# Mutating a minibinder against a putative E. coli chaperone

The target is a putative chaperone protein from Escherichia coli, or possibly one domain of it. Its binding site spans several helices and adjoining loops, and mixes hydrophobic, polar and charged side chains.

Target sequence: MGQGDAMYELGKYYLTNNDDPENNAEAIQWLTGAAQRGRIEAIFLLAEMYLYGTKDIAKDENHALHWYEKATRLGSTEAQHQTAAMYAQGTGTKIDNKQAWMWLTIAGNNNPWIEKDALRCLMSEQDIQDAEQTAANCKRLLRI

Starting minibinder, 63 residues: MLSKDIRFELFQKLVEAETVKDYEALMEEIASYASKTDDPDDIQFLDRLYKAALYRREILKAQ

The predicted pose of the binder on its target:
């Protein structure tokens, strides 16, 4: 078990005992360490904590996007869909349909939060071509 | 109104689910909470979570 896996298990342990404020702070510390080491599950938990807030973390949609983008660059298809939705909806960022289209292109068409055809109605043909070229370059550079 | 602890527990269940049955049980629990709230923030959270569970279930079924 690597350090990130052990940190994630500790974070989960402290989440299970969430009636104690010290356990919540401890969970966040361990989950952050696991997330920094690329443990996708820890990244998702932290991203959602920032997106909606907890009693120990103030809501911060931009910080949530930061964590989802990390998982996205690590090749998580689910995170790519979440990041695409956030860019299309302006959650934690200005609306950026080209970024949304890029990540939808990389992740595939099965996004449960946004429809690619609906997004196309908001974009010029040049915007789509640019986003698809960026997607191809991004896949090559990130080896995903 | 859902407490932040309940929201976190539900999301933990999503992350840790391993089987189609796990996702279906979670989706049922989410629907139960959704039937008991008129709070727009609760509804938004529950809808996002339901769709994530559905997405993961369908991926697992395709394996």
């Amino acid at each position: 078990m690597g350090q990130g896996d052990a940190m994630y298990e500790l974070g989960k342990y402290y989440l299970t005992n969430n009636d104690d404020p010290e356990n919540n702070a401890e969970a966040i510390q361990w989950l952050t360490g696991a997330a920094q080491r690329g443990r996708i599950e820890a990244i998702f938990l932290l991203a959602e904590m920032y997106l909606y807030g907890t009693k120990d973390i103030a809501k911060d949609e931009n910080h949530a996007l930061h964590w989802y983008e990390k998982a996205t660059r690590l090749g998580s298809t689910e995170a790519q869909h979440q990041t695409a939705a956030m860019y299309a909806q302006g959650t934690g960022t200005k609306i950026d349909n080209k970024q949304a289209w890029m990540w939808l292109t990389i992740a595939g068409n099965n996004n449960p939060w946004i429809e690619k055809d609906a997004l196309r109605c908001l974009m010029s043909e040049q915007d789509i071509q640019d986003a698809e070229q960026t997607a191809a370059n991004c896949k090559r550079l990130l080896r995903i | 109104m859902l407490s932040k602890d309940i929201r976190f527990e539900l999301f933990q269940k999503l992350v840790e689910a391993e089987t189609v049955k796990d996702y279906e049980a979670l989706m049922e629990e989410i629907a139960s909470y959704a039937s008991k709230t008129d709070d727009p923030d609760d509804i938004q959270f529950l809808d996002r979570l339901y769709k994530a569970a559905l997405y993961r279930r369908e991926i697992l079924k395709a394996q």

All structures and outcomes here are computed predictions, and none has been measured. Each design mutates the parent sequence, meaning the best binder up to that point.

## 1. R56Y

Binder Arg56, in helix 3, lies against target Phe44 and forms a salt bridge with target Glu78. Does R56Y favour binding or disfavour it?

It is predicted to disfavour it. No reliable pose emerges, plausibly because neutral tyrosine cannot replace the charge pairing with the glutamate.

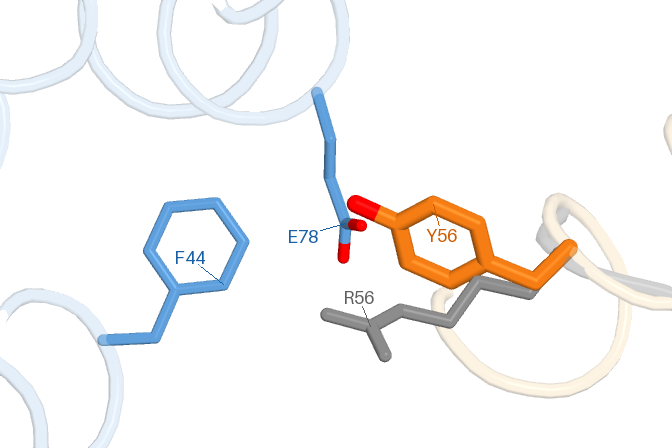
R56Y is overlaid on the parent pose near target Phe44 and Glu78, with the old side chain gray, the new one orange and target residues blue. Dashes in these pictures mark polar contacts in a single prediction; only those that persist from model to model count as bonds in the text.

## 2. K51I

Binder Lys51, in helix 3, rests on Pro112 in a target loop. Does K51I improve recognition of the target?

No, predicted recognition worsens. The binder's placement becomes uncertain; a rigid, branched isoleucine may fit beside this loop less easily than a flexible lysine.

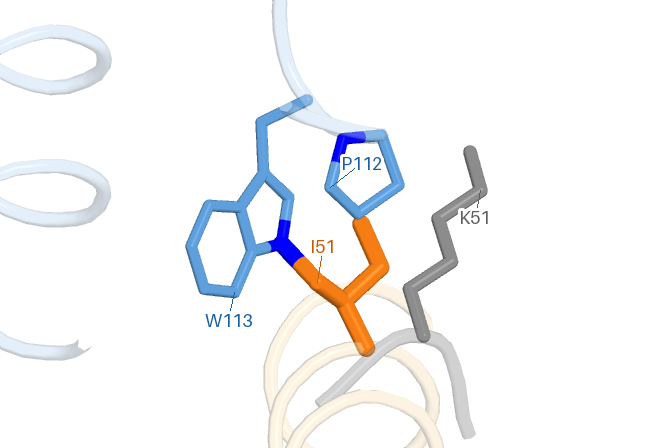
K51I is shown beside target Pro112 and Trp113.

## 3. F11Y and Y55K

Binder Phe11, in helix 1, contacts target Phe44, Leu45 and Glu48, while binder Tyr55, in helix 3, meets target Glu78, His81 and Pro112. How does a design with F11Y and Y55K bind compared with the parent sequence?

It is expected to bind more weakly, and has no dependable pose. Burying a hydroxyl at position 11 or losing the ring at 55 could each be responsible.

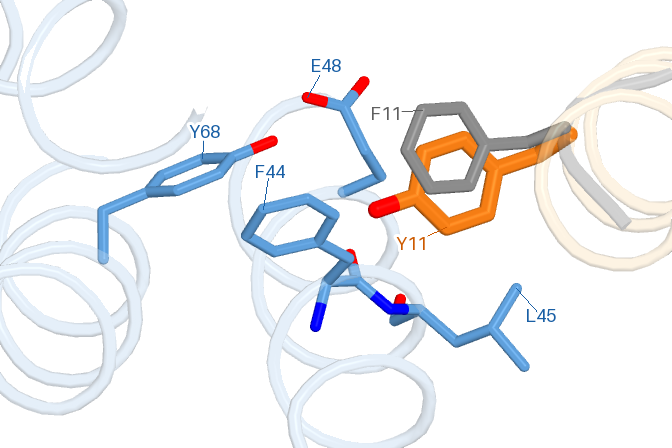
F11Y is overlaid on the parent pose near target Phe44, Leu45, Glu48 and Tyr68.

## 4. K4S and A52G

Binder Lys4, in helix 1, lies against target loop residues Gly53 and Thr54, and binder Ala52, in helix 3, against target Trp113. Would K4S with A52G strengthen the binder's grip?

Yes, modelled binding strengthens, and both mutations are carried forward. Ser4 only grazes target Gly53, Thr54 and Lys55, and Gly52 just brushes target Trp113. Smaller residues may ease crowding against the loops, though neither mutation can be credited alone.

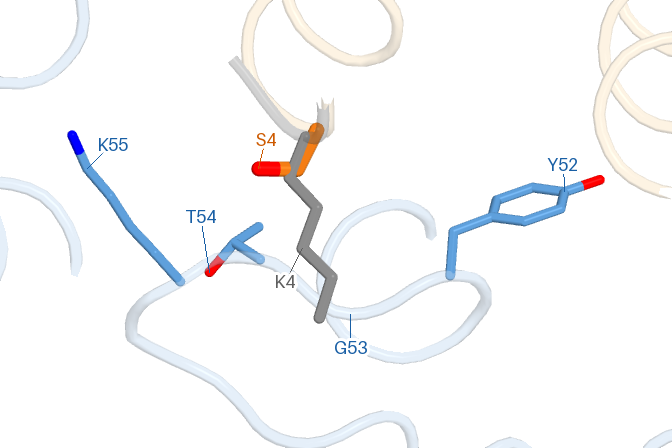
K4S is shown with target Tyr52, Gly53, Thr54 and Lys55.

## 5. Y55I

Binder Tyr55 sits against target Glu78, His81 and Pro112. What happens to binding if Y55I is introduced?

Predicted binding drops sharply, leaving no trustworthy pose. A flat aromatic ring probably covers the histidine and proline in a way that the shorter isoleucine cannot.

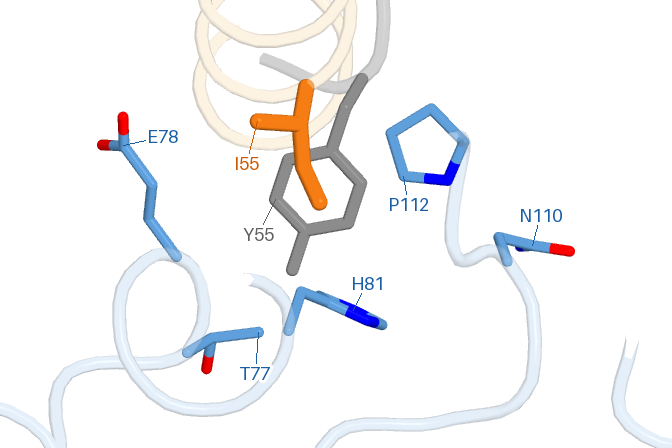
Y55I is shown with target Thr77, Glu78, His81, Asn110 and Pro112.

## 6. R7Q and E16A

In binder helix 1, Arg7 skims target Tyr52 and Gly53, while Glu16 hydrogen-bonds to target Tyr8 and forms a salt bridge with target Lys12. Do R7Q and E16A together favour binding or disfavour it?

They are predicted to favour it, and both join the parent sequence. Gln7 lightly touches target Tyr52 and Lys59, and Ala16 rests on target Thr16. The pose shifts: binder Phe8 leaves target Leu45 and Met49 for Thr54 and Lys55, and binder Phe11 trades target Phe44 for Leu15. This new seating may outweigh the lost polar bonds, but each mutation's share is unknown.

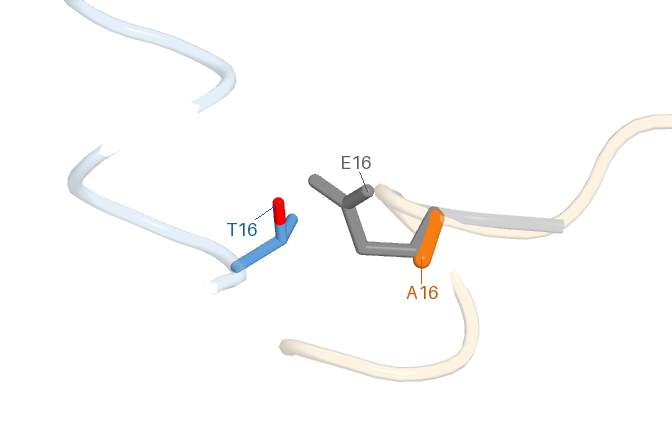
E16A is shown near target Thr16, with the old binder laid onto the new pose.

## 7. F8V and F11L

In helix 1, binder Phe8 now contacts target Leu15, Thr54 and Lys55, and binder Phe11 contacts target Leu15, Glu48, Met49 and Tyr52. Does F8V with F11L improve recognition?

No, computed recognition is far worse, and the binder cannot be placed with confidence. Both replacements are hydrophobic, which suggests that the size or shape of at least one ring matters.

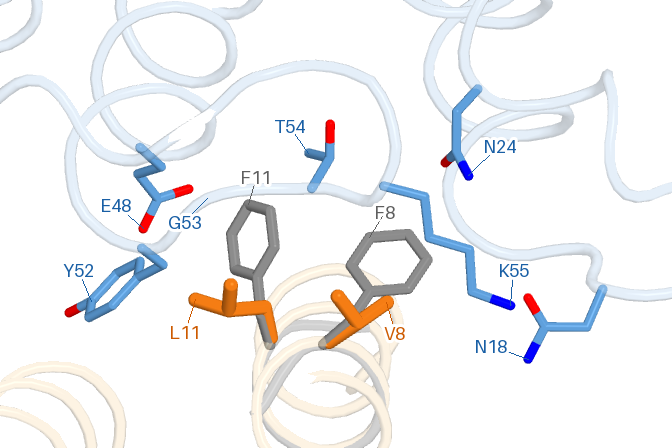
F8V and F11L are overlaid on the parent pose near target Asn18, Glu48, Tyr52, Thr54 and Lys55.

## 8. F11V and F45K

Binder Phe11 lies among target Leu15, Glu48, Met49 and Tyr52, and binder Phe45 reaches that same tyrosine from helix 3. How does binding with F11V and F45K compare with that of the parent sequence?

It is predicted to be weaker. Val11 keeps only target Glu48, while Lys45 still meets target Tyr52. In the shifted pose, binder Arg48 gains a salt bridge to target Glu48, but binder Gln12 loses its hydrogen bond to the backbone of target Leu15. Reduced hydrophobic contact is a likely cost, and either mutation may contribute.

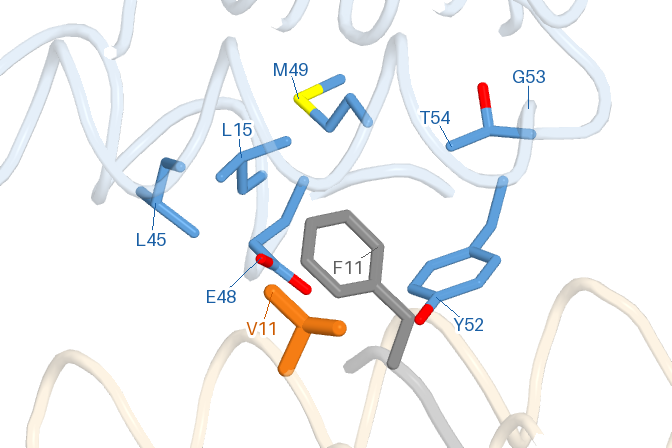
F11V is shown with target Leu15, Leu45, Glu48, Met49 and Tyr52.

## 9. D5Y and K51R

Binder Asp5, in helix 1, scarcely reaches target Lys55, and binder Lys51 lies on target Pro112 and Trp113. Would D5Y with K51R tighten the grip?

No, the modelled grip weakens greatly. Tyr5 contacts target Pro21 and Glu22, its backbone hydrogen-bonding to the latter. Arg51 keeps the lysine's neighbours and adds a hydrogen bond to the backbone of target Pro112. Binder Phe8 loses target Lys55 and binder Tyr55 loses target Trp113, but given the gains, the contacts do not readily explain the decline.

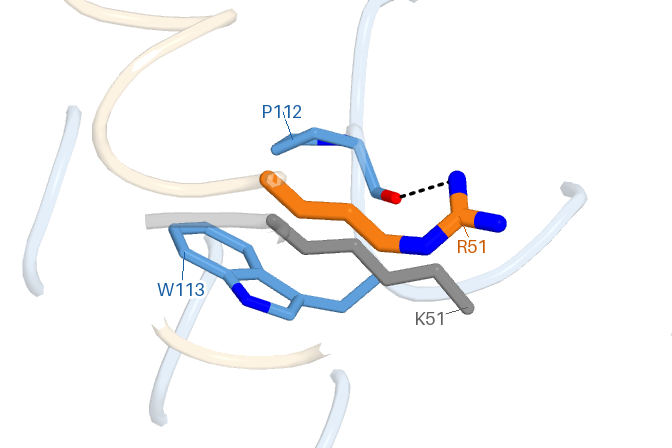
K51R is shown beside target Pro112 and Trp113.

## 10. R56D

Binder Arg56 now forms salt bridges with target Glu48 and Glu78. Suppose R56D is introduced: what happens to binding?

Predicted binding falls steeply, with no convincing pose. Aspartate probably repels the glutamates, and together with R56Y this points to a need for positive charge here.

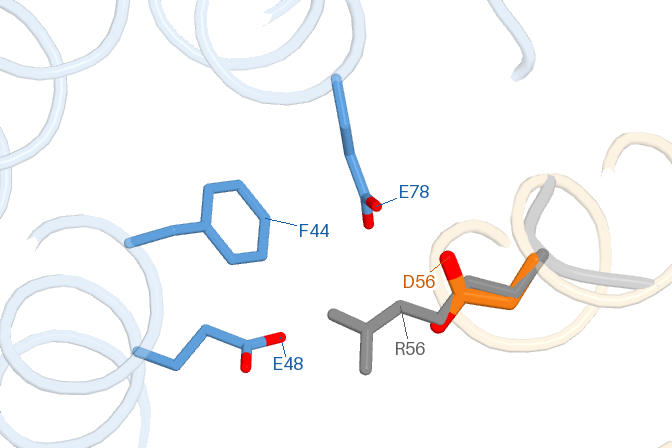
R56D is overlaid on the parent pose near target Phe44, Glu48 and Glu78.

## 11. K51G

Binder Lys51 leans on target Pro112 and Trp113. Does K51G favour binding or disfavour it?

It strongly favours predicted binding and is carried forward. Gly51 hardly touches those residues, but the backbone of binder Asp47 gains a hydrogen bond to target Trp113. Binder Gln7 also bonds to target Lys59 and binder Phe11 reaches target Leu45, although binder Tyr55 loses target Trp113. Removing the side chain may let helix 3 settle against the loop, which would fit the poorer results with isoleucine and, alongside D5Y, arginine.

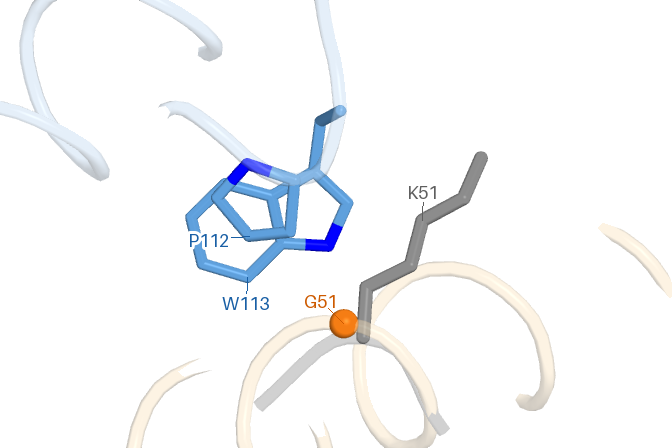
K51G is shown beside target Pro112 and Trp113.

## 12. F8N and F11K

Binder Phe8 touches target Leu15, Asn18, Thr54 and Lys55, and binder Phe11 touches target Leu15, Leu45, Glu48, Met49 and Tyr52. Do F8N and F11K confer better recognition?

No, predicted recognition is much poorer, and no clear pose is found. Lysine could in principle pair with target Glu48, but polar side chains probably suit the surrounding leucines and methionine badly.

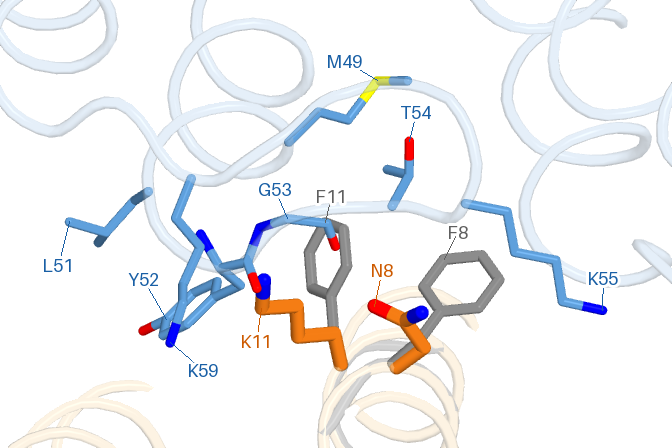
F8N and F11K are overlaid on the parent pose near target Met49, Tyr52, Thr54 and Lys55.

## 13. F8V and R48E

Binder Phe8 lies among target Leu15, Asn18, Thr54 and Lys55. Binder Arg48, in helix 3, runs along target Leu51, Tyr52 and Trp113 and hydrogen-bonds to target Gln82, Gln89 and Thr91. How does a design with F8V and R48E bind relative to the parent sequence?

It is computed to bind far more weakly, without a reliable pose. The lost ring, the reversed charge or both could be responsible.

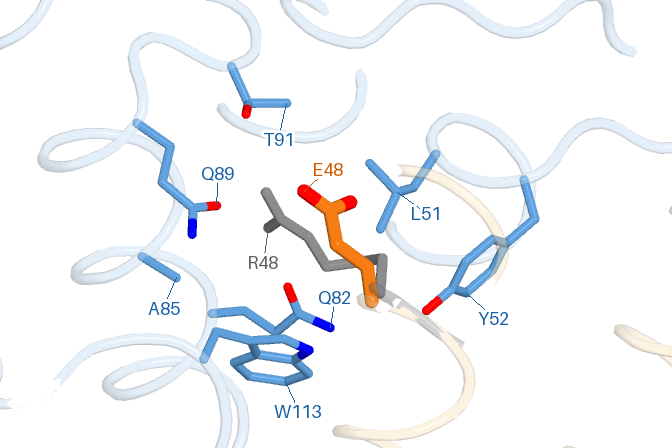
R48E is overlaid on the parent pose near target Tyr52, Gln82, Gln89, Thr91 and Trp113.

## 14. R48D

Besides its side-chain bonds to target Gln82, Gln89 and Thr91, binder Arg48 makes backbone hydrogen bonds to target Tyr52 and Trp113. Would R48D alone strengthen the grip?

No, the predicted grip is much weaker, and the pose is uncertain. Aspartate is probably too short to reach the arginine's side-chain partners, and its carboxylate cannot donate hydrogen bonds.

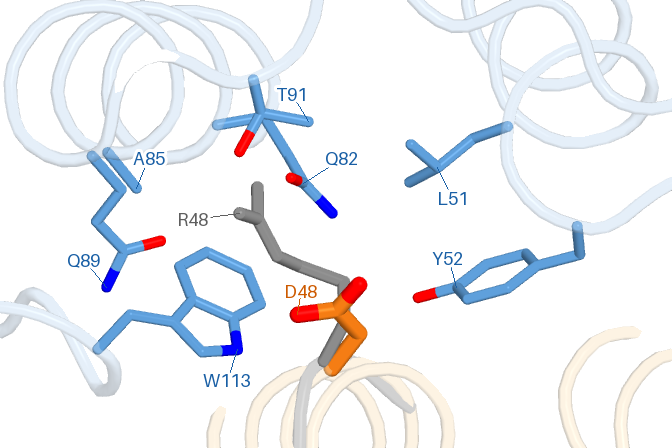
R48D is overlaid on the parent pose near target Tyr52, Gln82, Gln89, Thr91 and Trp113.

## 15. R48M

Binder Arg48 combines contact with target Leu51, Tyr52 and Trp113 with polar bonds at its tip. What happens to binding with R48M?

Modelled binding decreases. Met48 still lies against target Leu51 and Tyr52 and keeps the backbone hydrogen bonds, but loses the packing against target Trp113 and the bonds to target Gln82, Gln89 and Thr91. Methionine seems to mimic arginine's flexible stalk without replacing its tip.

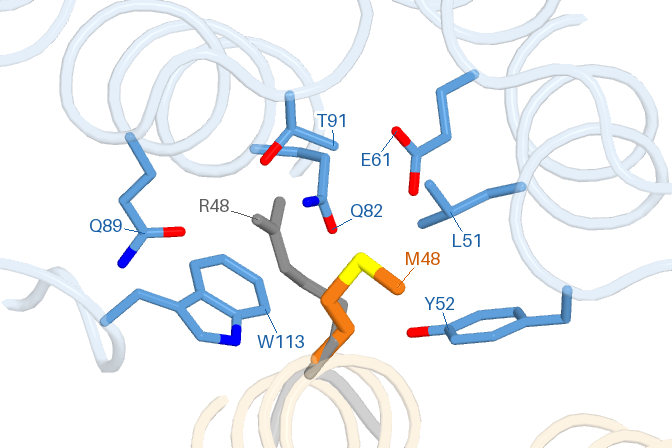
R48M is shown with target Leu51, Tyr52, Gln82, Gln89, Thr91 and Trp113.

## 16. R48I

Binder Arg48 extends past target Leu51, Tyr52 and Trp113 to its polar partners. Does R48I favour binding or disfavour it?

It strongly disfavours predicted binding, and no credible pose results. Isoleucine lacks the polar tip, as methionine does, and its short, branched shape may also spoil the packing.

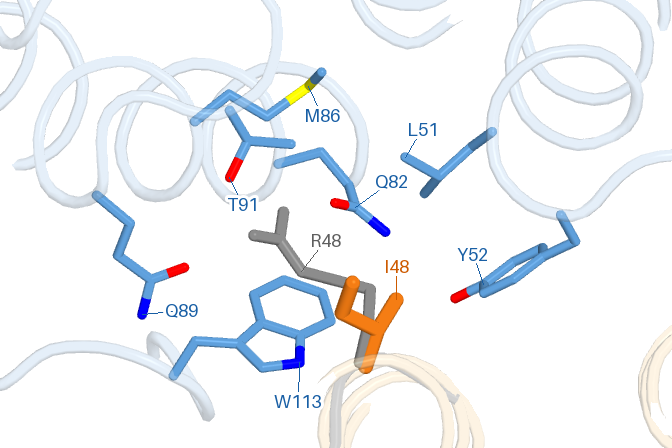
R48I is overlaid on the parent pose near target Leu51, Tyr52, Gln82, Gln89 and Trp113.

## What the target wants from a binder

Design 11 is the best overall. It carries K4S, R7Q, E16A, K51G and A52G, has a confidently modelled interface, and is predicted to bind far better than the start.

Final sequence: MLSSDIQFELFQKLVAAETVKDYEALMEEIASYASKTDDPDDIQFLDRLYGGALYRREILKAQ

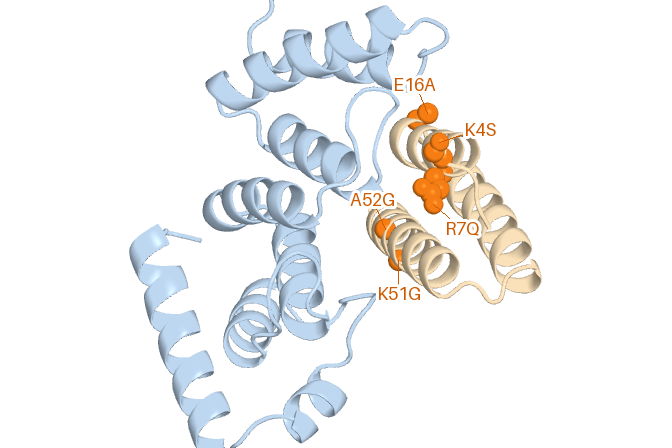
The final complex shows the target in pale blue and the binder in pale orange, with side chains that differ from the start as orange spheres.

On binder helix 1, the predictions favour phenylalanine at positions 8 and 11, covering target Leu15, Leu45, Met49 and the loop around Thr54. Every design replacing either ring fares worse, although these mutations always come paired with another.

On binder helix 3, they favour Arg48 for its reach and hydrogen bonds, aromatic Tyr55 against target His81 and Pro112, and positive Arg56 beside target Glu48 and Glu78. Next to target Pro112 and Trp113 they favour minimal bulk, most clearly binder Gly51. Support for binder Ser4 with Gly52, and Gln7 with Ala16, applies only to those pairs.

The predictions argue against acidic residues at binder positions 48 and 56, isoleucine at 48, 51 or 55, and smaller or polar substitutes for the helix 1 rings. Added contacts alone do not ensure better predicted binding, and trimming a side chain can help when the main anchors stay in place.